Side-chain changes in an antibody Fv designed against the antitoxin PezA

Target, PezA from Eubacteriales (possibly a single domain): MKERLKKLRKTLDLTQQEFADKLKVPRNTIGGYEVGKSNPSDAAVNNICNIFNVNEEWLRTGNGEMFIELTRDEQIEHFVGDALKSEDDSFKKKFISMLAALDESDWEVLQKMVELLQQNKKD

Starting Fv: VH: QVQLVQSGAEVKKPGASVKVSCKASGYTFAGSKLNWVRQATGQGLEWMGGMNLEDGETGYAQKFQGRVTMTTNTAISTAYMELSSLRSEDTAVYYCVRRLSYLERGILSLFLDPWGQGTLVTVSS VL: QSVLTQPPSASGTPGQRVTISCSGSSSNIGKYPVSWYQQLPGTAPKLLIYSNNKRPSGVPDRFSGSKSGTSASLAIGGLQSEDEADYYCAATDARHPSVWVFGGGTRLTVL

Structure prediction before any mutation:
């Protein structure tokens, strides 16, 4: 685990201080993990994986990819969550707020507009 | 407030060396990353290299490999870039800049903020 | 020749929207997010956009960024005279994330 943790940090281009700051732990905690003087608890592993979007199986065992690939639904959730954290006047947040107000008939109109745009592009 | 303040302008002859300093304030210098970028008069930006100030690890652009050395004095929150065997084409403004990273769902974004004010190095015979 | 390609100049009149393109390859923009830097005459560069489309504190929302495939774009809406500057795109290289590549820069003139 210690080597994979160091590899993760280096891949993220973070110093131990920067890595620790994002996890809200002391730098010495990360230093201890990387030299093997201490092992991360299950809670610490979960925190690392959540903050940095890391594949827990990879971190614990080396199997699989270092980072989690998001499904389409998870990509949508992430996009909406980030947009909601934006300032109220951001275009992205305003656009999502508009989408949330649409009913099914509005969505049918939107779908037809997209189809017409694609038809023009093919001509 | 985070600031990078660089040493003053220098005039050098071809074949000499120059050492530019960059003093940091307003953040944890010893746990950060610093890059050097230069800009010849009327030209674009050119990355020279960078240093992880925590472990001293450096990475230099291939063009400068063997001529550039980046060092620190953490006691005074100061970084140095030394460029040797100067040529007229080394005439440029040299910037130090902090390198930051932003992670969004496994996608790493690196960016440079803040920049020092720049140090003009003129190489003339 | 720069690794990232930008038009050498762009222009607009106050109130207009201007876009500046940045074209790269699969090894840089195609794989890594883009950042943009503004350099006012006689000053150091300043971070304008990071992570393709995010603005640091203090950057007006009339500046926006986007990326599609191996190309990125900076848009400046409601153009103002103080926007007259050089604009650089930047990204890391797939082989080493600490290696930086810059665009050649675009000089924006506000007419």
């Amino acid at each position: 685990m210690k080597e994979r943790l160091k590899k993760l940090r280096k891949t993220l281009d973070l110093t131990q201080q920067e890595f620790a700051d994002k996890l809200k732990v002391p730098r010495n905690t990360i230093g201890g993990y990387e030299v093997g003087k201490s092992n991360p608890s299950d809670a610490a592993v979960n925190n690392i994986c959540n903050i940095f979007n890391v594949n827990e199986e990879w971190l614990r065992t080396g199997n699989g990819e270092m980072f989690i690939e998001l499904t389409r639904d998870e990509q949508i959730e992430h996009f909406v969550g980030d947009a909601l954290k934006s300032e109220d006047d951001s275009f992205k947040k305003k656009f999502i707020s508009m989408l949330a107000a649409l009913d099914e008939s509005d969505w049918e109109v939107l779908q037809k507009m997209v189809e017409l745009l694609q038809q023009n592009k093919k001509d | 407030q985070v600031q990078l303040v660089q040493s003053g302008a220098e005039v050098k002859k071809p074949g000499a060396s120059v050492k530019v300093s960059c003093k940091a304030s307003g953040y944890t210098f010893a746990g950060s990353k610093l890059n050097w970028v230069r800009q010849a008069t009327g030209q674009g930006l050119e990355w020279m290299g960078g240093m992880n100030l925590e472990d001293g690890e450096t990475g230099y652009a291939q063009k400068f490999q063997g001529r550039v050395t980046m060092t620190t004095n953490t006691a005074i929150s100061t970084a140095y870039m030394e460029l040797s065997s100067l040529r007229s084409e080394d005439t440029a403004v040299y910037y130090c800049v902090r390198r930051l990273s932003y992670l969004e769902r496994g996608i790493l974004s690196l960016f440079l903020d803040p920049w020092g004010q720049g140090t003009l190095v003129t190489v003339s015979s | 020749q720069s690794v990232l390609t930008q038009p050498p100049s762009a222009s607009g009149t106050p109130g207009q929207r201007v876009t500046i393109s940045c074209s790269g390859s699969s090894s840089n923009i195609g794989k890594y997010p883009v950042s943009w830097y503004q350099q006012l005459p006689g000053t150091a560069p300043k971070l304008l956009i990071y992570s393709n489309n995010k603005r640091p504190s203090g950057v007006p929302d009339r500046f926006s960024g986007s990326k599609s495939g191996t190309s990125a774009s900076l848009a400046i809406g409601g153009l103002q005279s103080e926007d007259e500057a050089d604009y650089y795109c930047a990204a890391t290289d797939a082989r080493h994330p600490s290696v930086w590549v810059f665009g050649g820069g675009t000089r924006l003139t506000v007419l």

The site centred on the target's Asp13–Thr15 loop and its flanking helices. The heavy chain supplied the starting interface: CDR-H1 met the loop, acidic CDR-H2 residues paired with target Lys10 and Arg27, and CDR-H3 reached target Leu12, Asp13, Phe52 and His78. All structures and effects on binding described here came from computation, not experiment. Numbering is sequential along each chain, and each variant was built on and compared with the incumbent, the best design at that point.

(1) Heavy-chain Arg105Gly removed a CDR-H3 side chain that had rested against target His78. The change was predicted to stabilize the complex greatly and was carried forward. The pose shifted, leaving the glycine in light contact with target Asn53, His78 and Asp82, while heavy-chain Lys33 and Arg99 formed new salt bridges to target Asp13 and Glu18, respectively. Losing the bulky arginine may have let the loop settle more favorably.

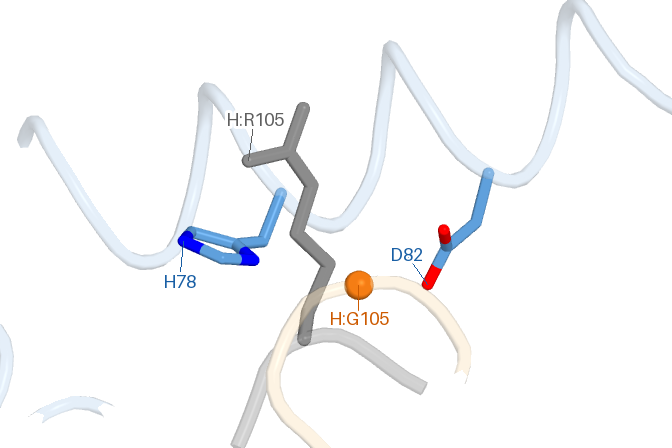
Heavy-chain Arg105Gly near target His78 and Asp82, with the old side chain gray, the new residue orange and the target blue. Only one of the repeated predictions is pictured each time, with dashes for its possible hydrogen bonds; a bond that most other predictions lack is treated as absent in the text.

(2) Heavy-chain Glu57Asp and Glu104Ile were combined with light-chain His96Asn. Glu57 had paired with target Lys10, Glu104 had grazed target Asp82, and His96 had no lasting contact. Strong destabilization was predicted. No reliable pose emerged, so the cause could not be assigned.

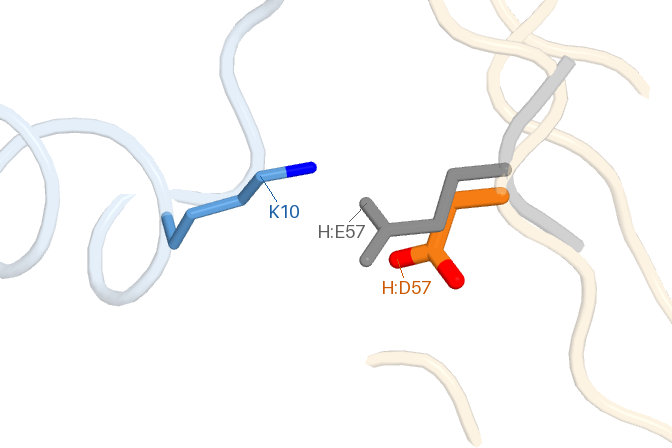
Heavy-chain Glu57Asp and target Lys10.

(3) Heavy-chain Glu57Asp alone shortened the CDR-H2 acid paired with target Lys10. It was predicted to destabilize the complex severely. The salt bridge survived, but heavy-chain Gly106 lost its backbone hydrogen bond to target Asn53. The shorter acid may have reached the lysine only at a cost elsewhere, and this change could have sufficed to impair variant 2.

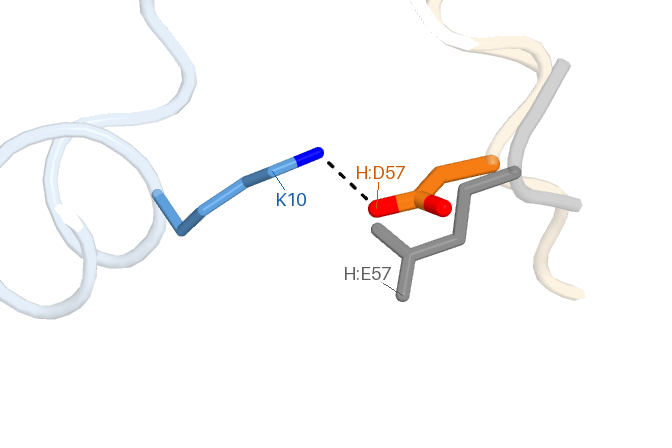
Heavy-chain Glu57Asp beside target Lys10, with the old binder overlaid on the new pose.

(4) Heavy-chain Lys33Arg and Leu103Glu accompanied light-chain Ser98Asp. Lys33 had paired with target Asp13 and lain against Thr15, Leu103 had contacted target Lys22, Ile51 and Phe52, and Ser98 had brushed target Asp13. The predicted result was a much less stable complex, without a dependable pose. Acids placed near a hydrophobic patch and near target Asp13 were plausible but unseparated causes.

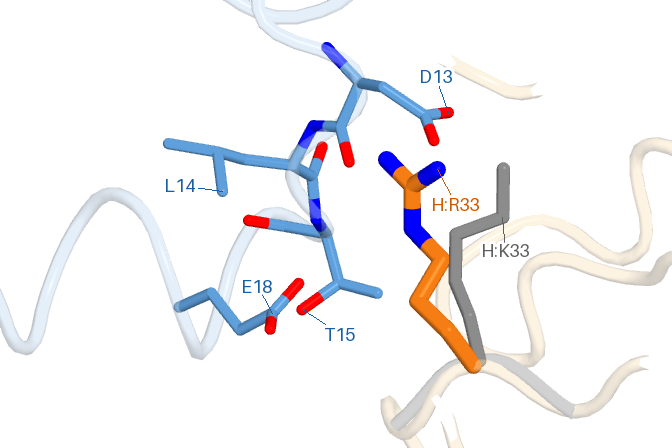
Heavy-chain Lys33Arg overlaid on the earlier pose, near target Asp13, Thr15 and Glu18.

(5) Heavy-chain Gly31Asp was joined by light-chain Tyr32Gln and His96Asn. Gly31 had hydrogen-bonded to target Thr15 through its backbone, and neither light-chain residue had a persistent contact. The set was predicted to stabilize the complex and became the incumbent. Asp31 kept the bond and added packing on target Gln17, while the light-chain positions remained unengaged. Other contacts disappeared, including that of heavy-chain Leu103 with target Phe52, so the gain had no clear structural explanation.

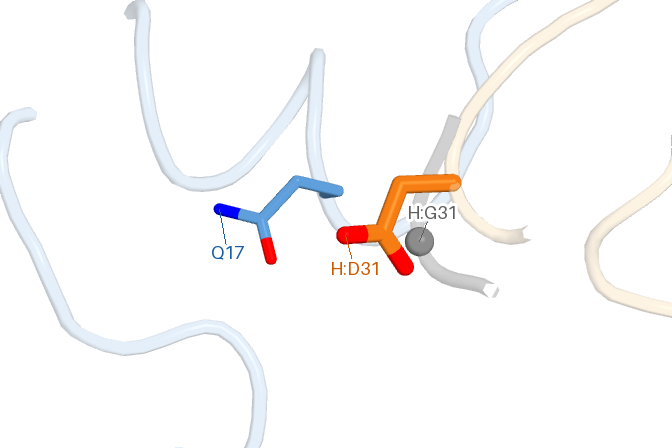
Heavy-chain Gly31Asp and target Gln17.

(6) Heavy-chain Asp55Asn and Ser101Glu were made with light-chain Ser98Arg. Asp55 had paired with target Lys10, Ser101 had hydrogen-bonded to target Glu18 and Lys22, and Ser98 had skimmed target Asp13. The variant was predicted to destabilize the complex substantially, and its pose was uncertain. Neutralizing a partner of target Lys10 or bringing an acid toward target Glu18 could each have contributed.

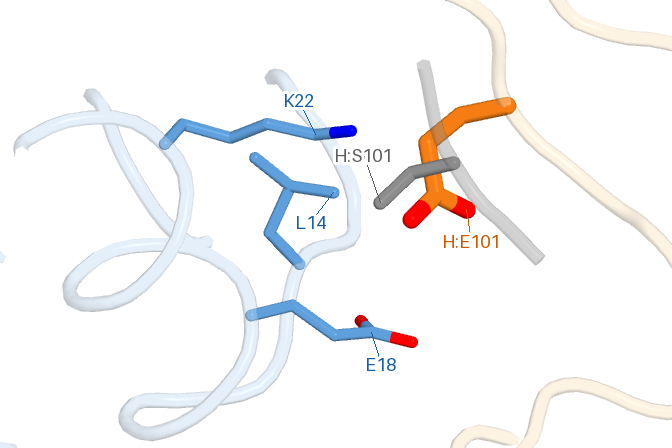
Heavy-chain Ser101Glu with target Leu14, Glu18 and Lys22.

(7) Heavy-chain Glu104Asp shortened a CDR-H3 residue that, in the incumbent, formed a salt bridge with target Lys92. Predicted stability was essentially unchanged, and the incumbent stayed. The aspartate kept the bridge, suggesting that this position, unlike heavy-chain 57, accepted either length of acid.

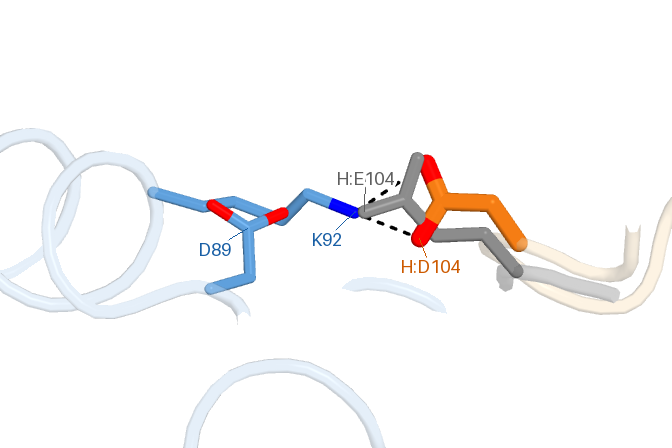
Heavy-chain Glu104Asp near target Asp89 and Lys92.

(8) Heavy-chain Ala30Thr and Arg99Thr came with light-chain Pro97Ile. Arg99 had bridged target Asp13 and Glu18 and bonded to the Asp13 backbone, Pro97 had lightly touched target Thr11 and Asp13, and Ala30 had no regular partner. A large destabilization was predicted. Ile97 packed along target Thr11–Asp13 and Thr30 stayed unengaged, but Thr99 only grazed target Glu18. Removing the positive charge between these target acids was the likeliest cause, although it was not isolated.

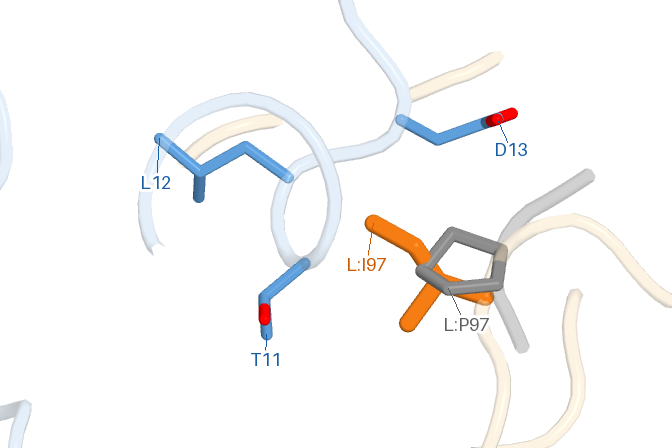
Light-chain Pro97Ile with target Thr11, Leu12 and Asp13.

(9) Heavy-chain Asp31Gly restored the original residue in place of one that contacted target Thr15 and Gln17. The prediction was close to neutral, and Asp31 was retained. The backbone bond to target Thr15 persisted, the Gln17 packing vanished, and heavy-chain Leu103 regained target Ile51 and Phe52. The aspartate thus seemed dispensable, which pointed tentatively to the light-chain changes as the source of the gain in variant 5.

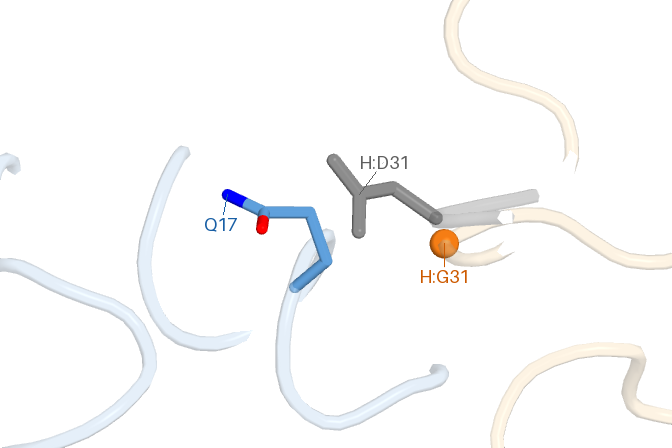
Heavy-chain Asp31Gly beside target Gln17.

(10) Heavy-chain Asp31Met, Leu100Asp and Gly106Asn were introduced together. Asp31 had met target Thr15 and Gln17, Leu100 had brushed target Glu18, and the Gly106 backbone had bonded to target Asn53. They were predicted to leave stability about the same and were not adopted. Met31 extended its packing to target Arg27, and Asn106 bonded to the backbone of target Asn50 and Ile51 while lying against Asn53 and His78. Repulsion between Asp100 and target Glu18 may have offset these additions.

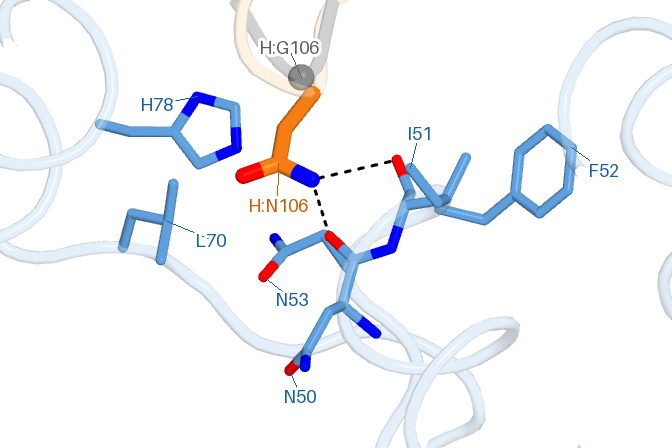
Heavy-chain Gly106Asn among target Asn50, Ile51, Asn53 and His78.

(11) Heavy-chain Glu57Gln, Ser101Ile and Leu110Asn replaced, respectively, a salt bridge to target Lys10, hydrogen bonds to target Glu18 and Lys22, and light contact with target Leu12–Leu14. Together they were predicted to destabilize the complex markedly. Gln57 offered only a hydrogen bond to target Lys10, Ile101 packed on target Leu14, Glu18 and Lys22, and Asn110 disengaged. The bond from heavy-chain Gly106 to target Asn53 was also lost. Nonpolar packing probably substituted poorly for polar bonds, though no single change could be blamed.

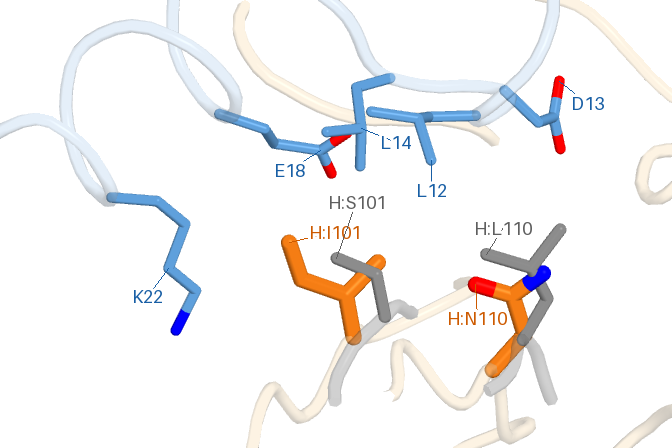
Heavy-chain Ser101Ile and Leu110Asn with target Leu12, Leu14, Glu18 and Lys22.

(12) Heavy-chain Leu103Ile and Gly105Ala were paired with light-chain Ser98Asp. Leu103 had rested on target Lys22, the Gly105 backbone had bonded to target His78 and Asp82, and Ser98 had grazed target Asp13. The complex was predicted to be far less stable. In a different pose, Ile103 only brushed target Leu12, Ala105 packed on target Gln75 and Phe79, and Asp98 paired with target Lys7. Even a methyl group at heavy-chain 105 might have disturbed the loop, consistent with variant 1, but the other changes confounded this reading.

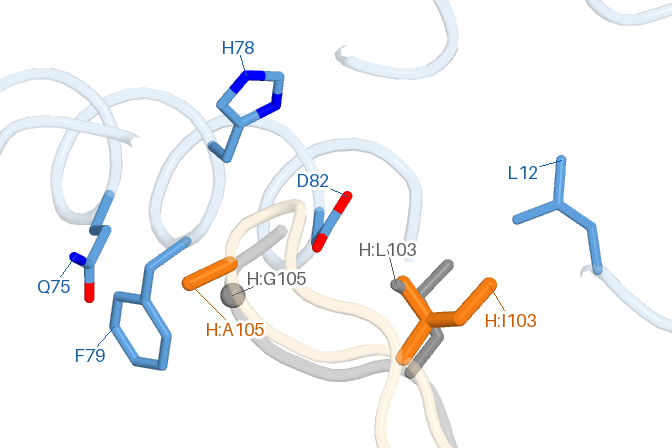
Heavy-chain Gly105Ala and Leu103Ile with target Leu12, Gln75, His78, Phe79 and Asp82.

(13) Heavy-chain Tyr102Glu and Leu103Trp were combined with light-chain Pro97Thr. Tyr102 had skimmed target Lys22, Leu103 had packed against it, and Pro97 had lain near target Thr11 and Asp13. Pronounced destabilization was predicted. Trp103 nevertheless contacted target Leu12, Lys22, Ile51 and Phe52, and Thr97 bonded to the target Thr11 backbone. Glu102 found no partner, and heavy-chain Ser101 lost its bond to target Lys22. These contacts did not readily account for so large a loss.

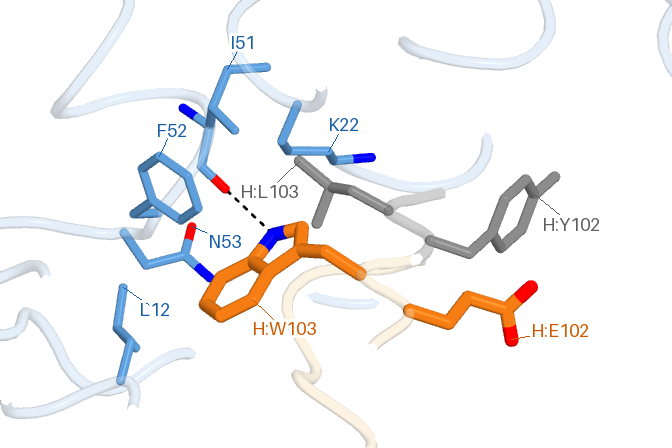
Heavy-chain Leu103Trp and Tyr102Glu near target Leu12, Lys22, Ile51 and Phe52.

(14) Heavy-chain Glu54Asn, Asp55Gln and Glu104Trp replaced acids paired with target Arg27, Lys10 and Lys92, respectively. Glu54 had also bonded to the backbone of target Gln16 and Gln17. The changes were predicted to destabilize the complex heavily, and no trustworthy pose was obtained. Simultaneous loss of these charge pairs was a likely explanation.

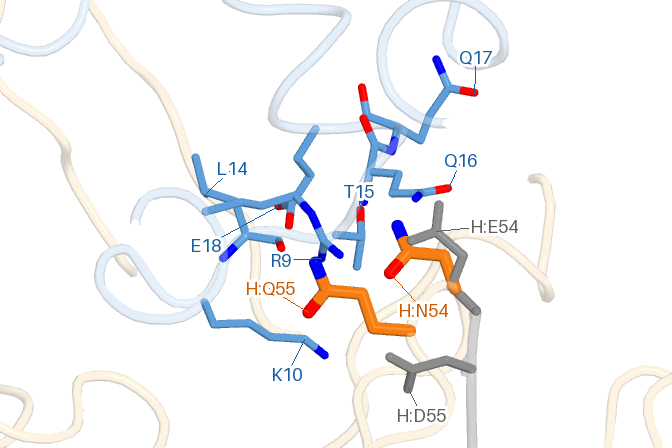
Heavy-chain Glu54Asn and Asp55Gln overlaid on the earlier pose, near target Lys10, Gln16 and Gln17.

(15) Light-chain Pro97Arg altered a CDR-L3 residue in slight contact with target Thr11 and Asp13. It had little predicted effect, and the incumbent remained. Arg97 packed on target Leu12 without pairing with Asp13, and heavy-chain Leu103 recovered target Ile51 and Phe52. This peripheral position appeared to accommodate a long side chain without benefiting from it.

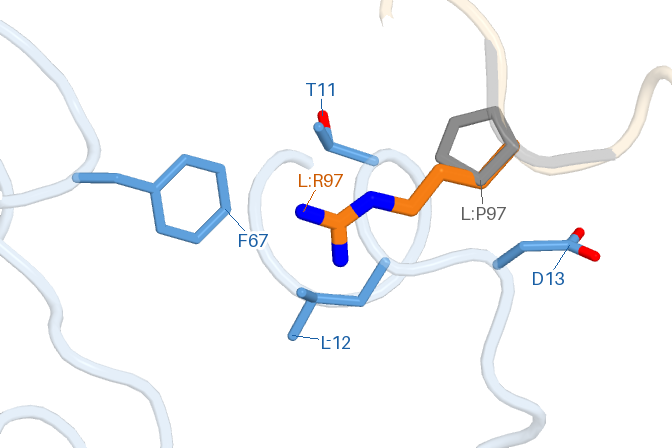
Light-chain Pro97Arg beside target Thr11, Leu12 and Asp13.

The best design was variant 5, carrying heavy-chain Gly31Asp and Arg105Gly with light-chain Tyr32Gln and His96Asn. Its interface was modelled with confidence, and it was predicted to form a far more stable complex than the starting Fv.

Final Fv: VH: QVQLVQSGAEVKKPGASVKVSCKASGYTFADSKLNWVRQATGQGLEWMGGMNLEDGETGYAQKFQGRVTMTTNTAISTAYMELSSLRSEDTAVYYCVRRLSYLEGGILSLFLDPWGQGTLVTVSS VL: QSVLTQPPSASGTPGQRVTISCSGSSSNIGKQPVSWYQQLPGTAPKLLIYSNNKRPSGVPDRFSGSKSGTSASLAIGGLQSEDEADYYCAATDARNPSVWVFGGGTRLTVL

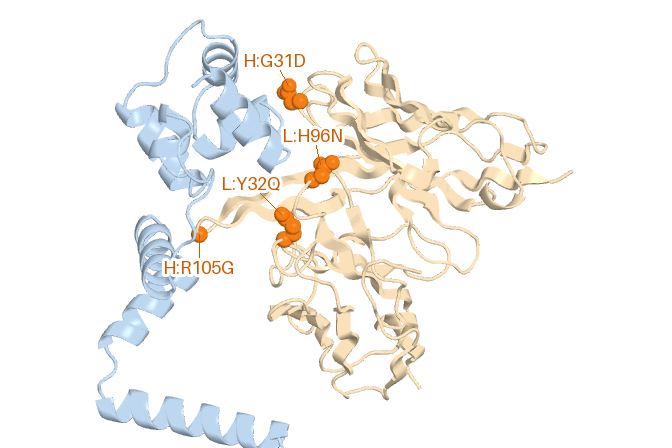
The final complex, with the target pale blue, the binder pale orange and side chains differing from the start as orange spheres.

Against PezA, the predictions favored charge complementarity and a compact CDR-H3 tip. The single-change evidence supported glycine over arginine at heavy-chain 105, facing target His78 and Asp82, and glutamate over aspartate at heavy-chain 57, facing target Lys10. Either acid served at heavy-chain 104, opposite target Lys92.

Contacts and combined changes suggested, less firmly, keeping heavy-chain Glu54 and Asp55 against target Arg27 and Lys10, and heavy-chain Lys33 and Arg99 against the acidic Asp13–Glu18 region. They also favored a small polar residue at heavy-chain 101 and leucine at 103, while heavy-chain Leu108, never varied, covered target Leu12 and Leu14. Heavy-chain 31, which bonded through its backbone, and light-chain 97 showed some tolerance. The predictions argued against neutralizing paired charges, enlarging heavy-chain 105, or assuming that added packing would compensate for lost polar bonds.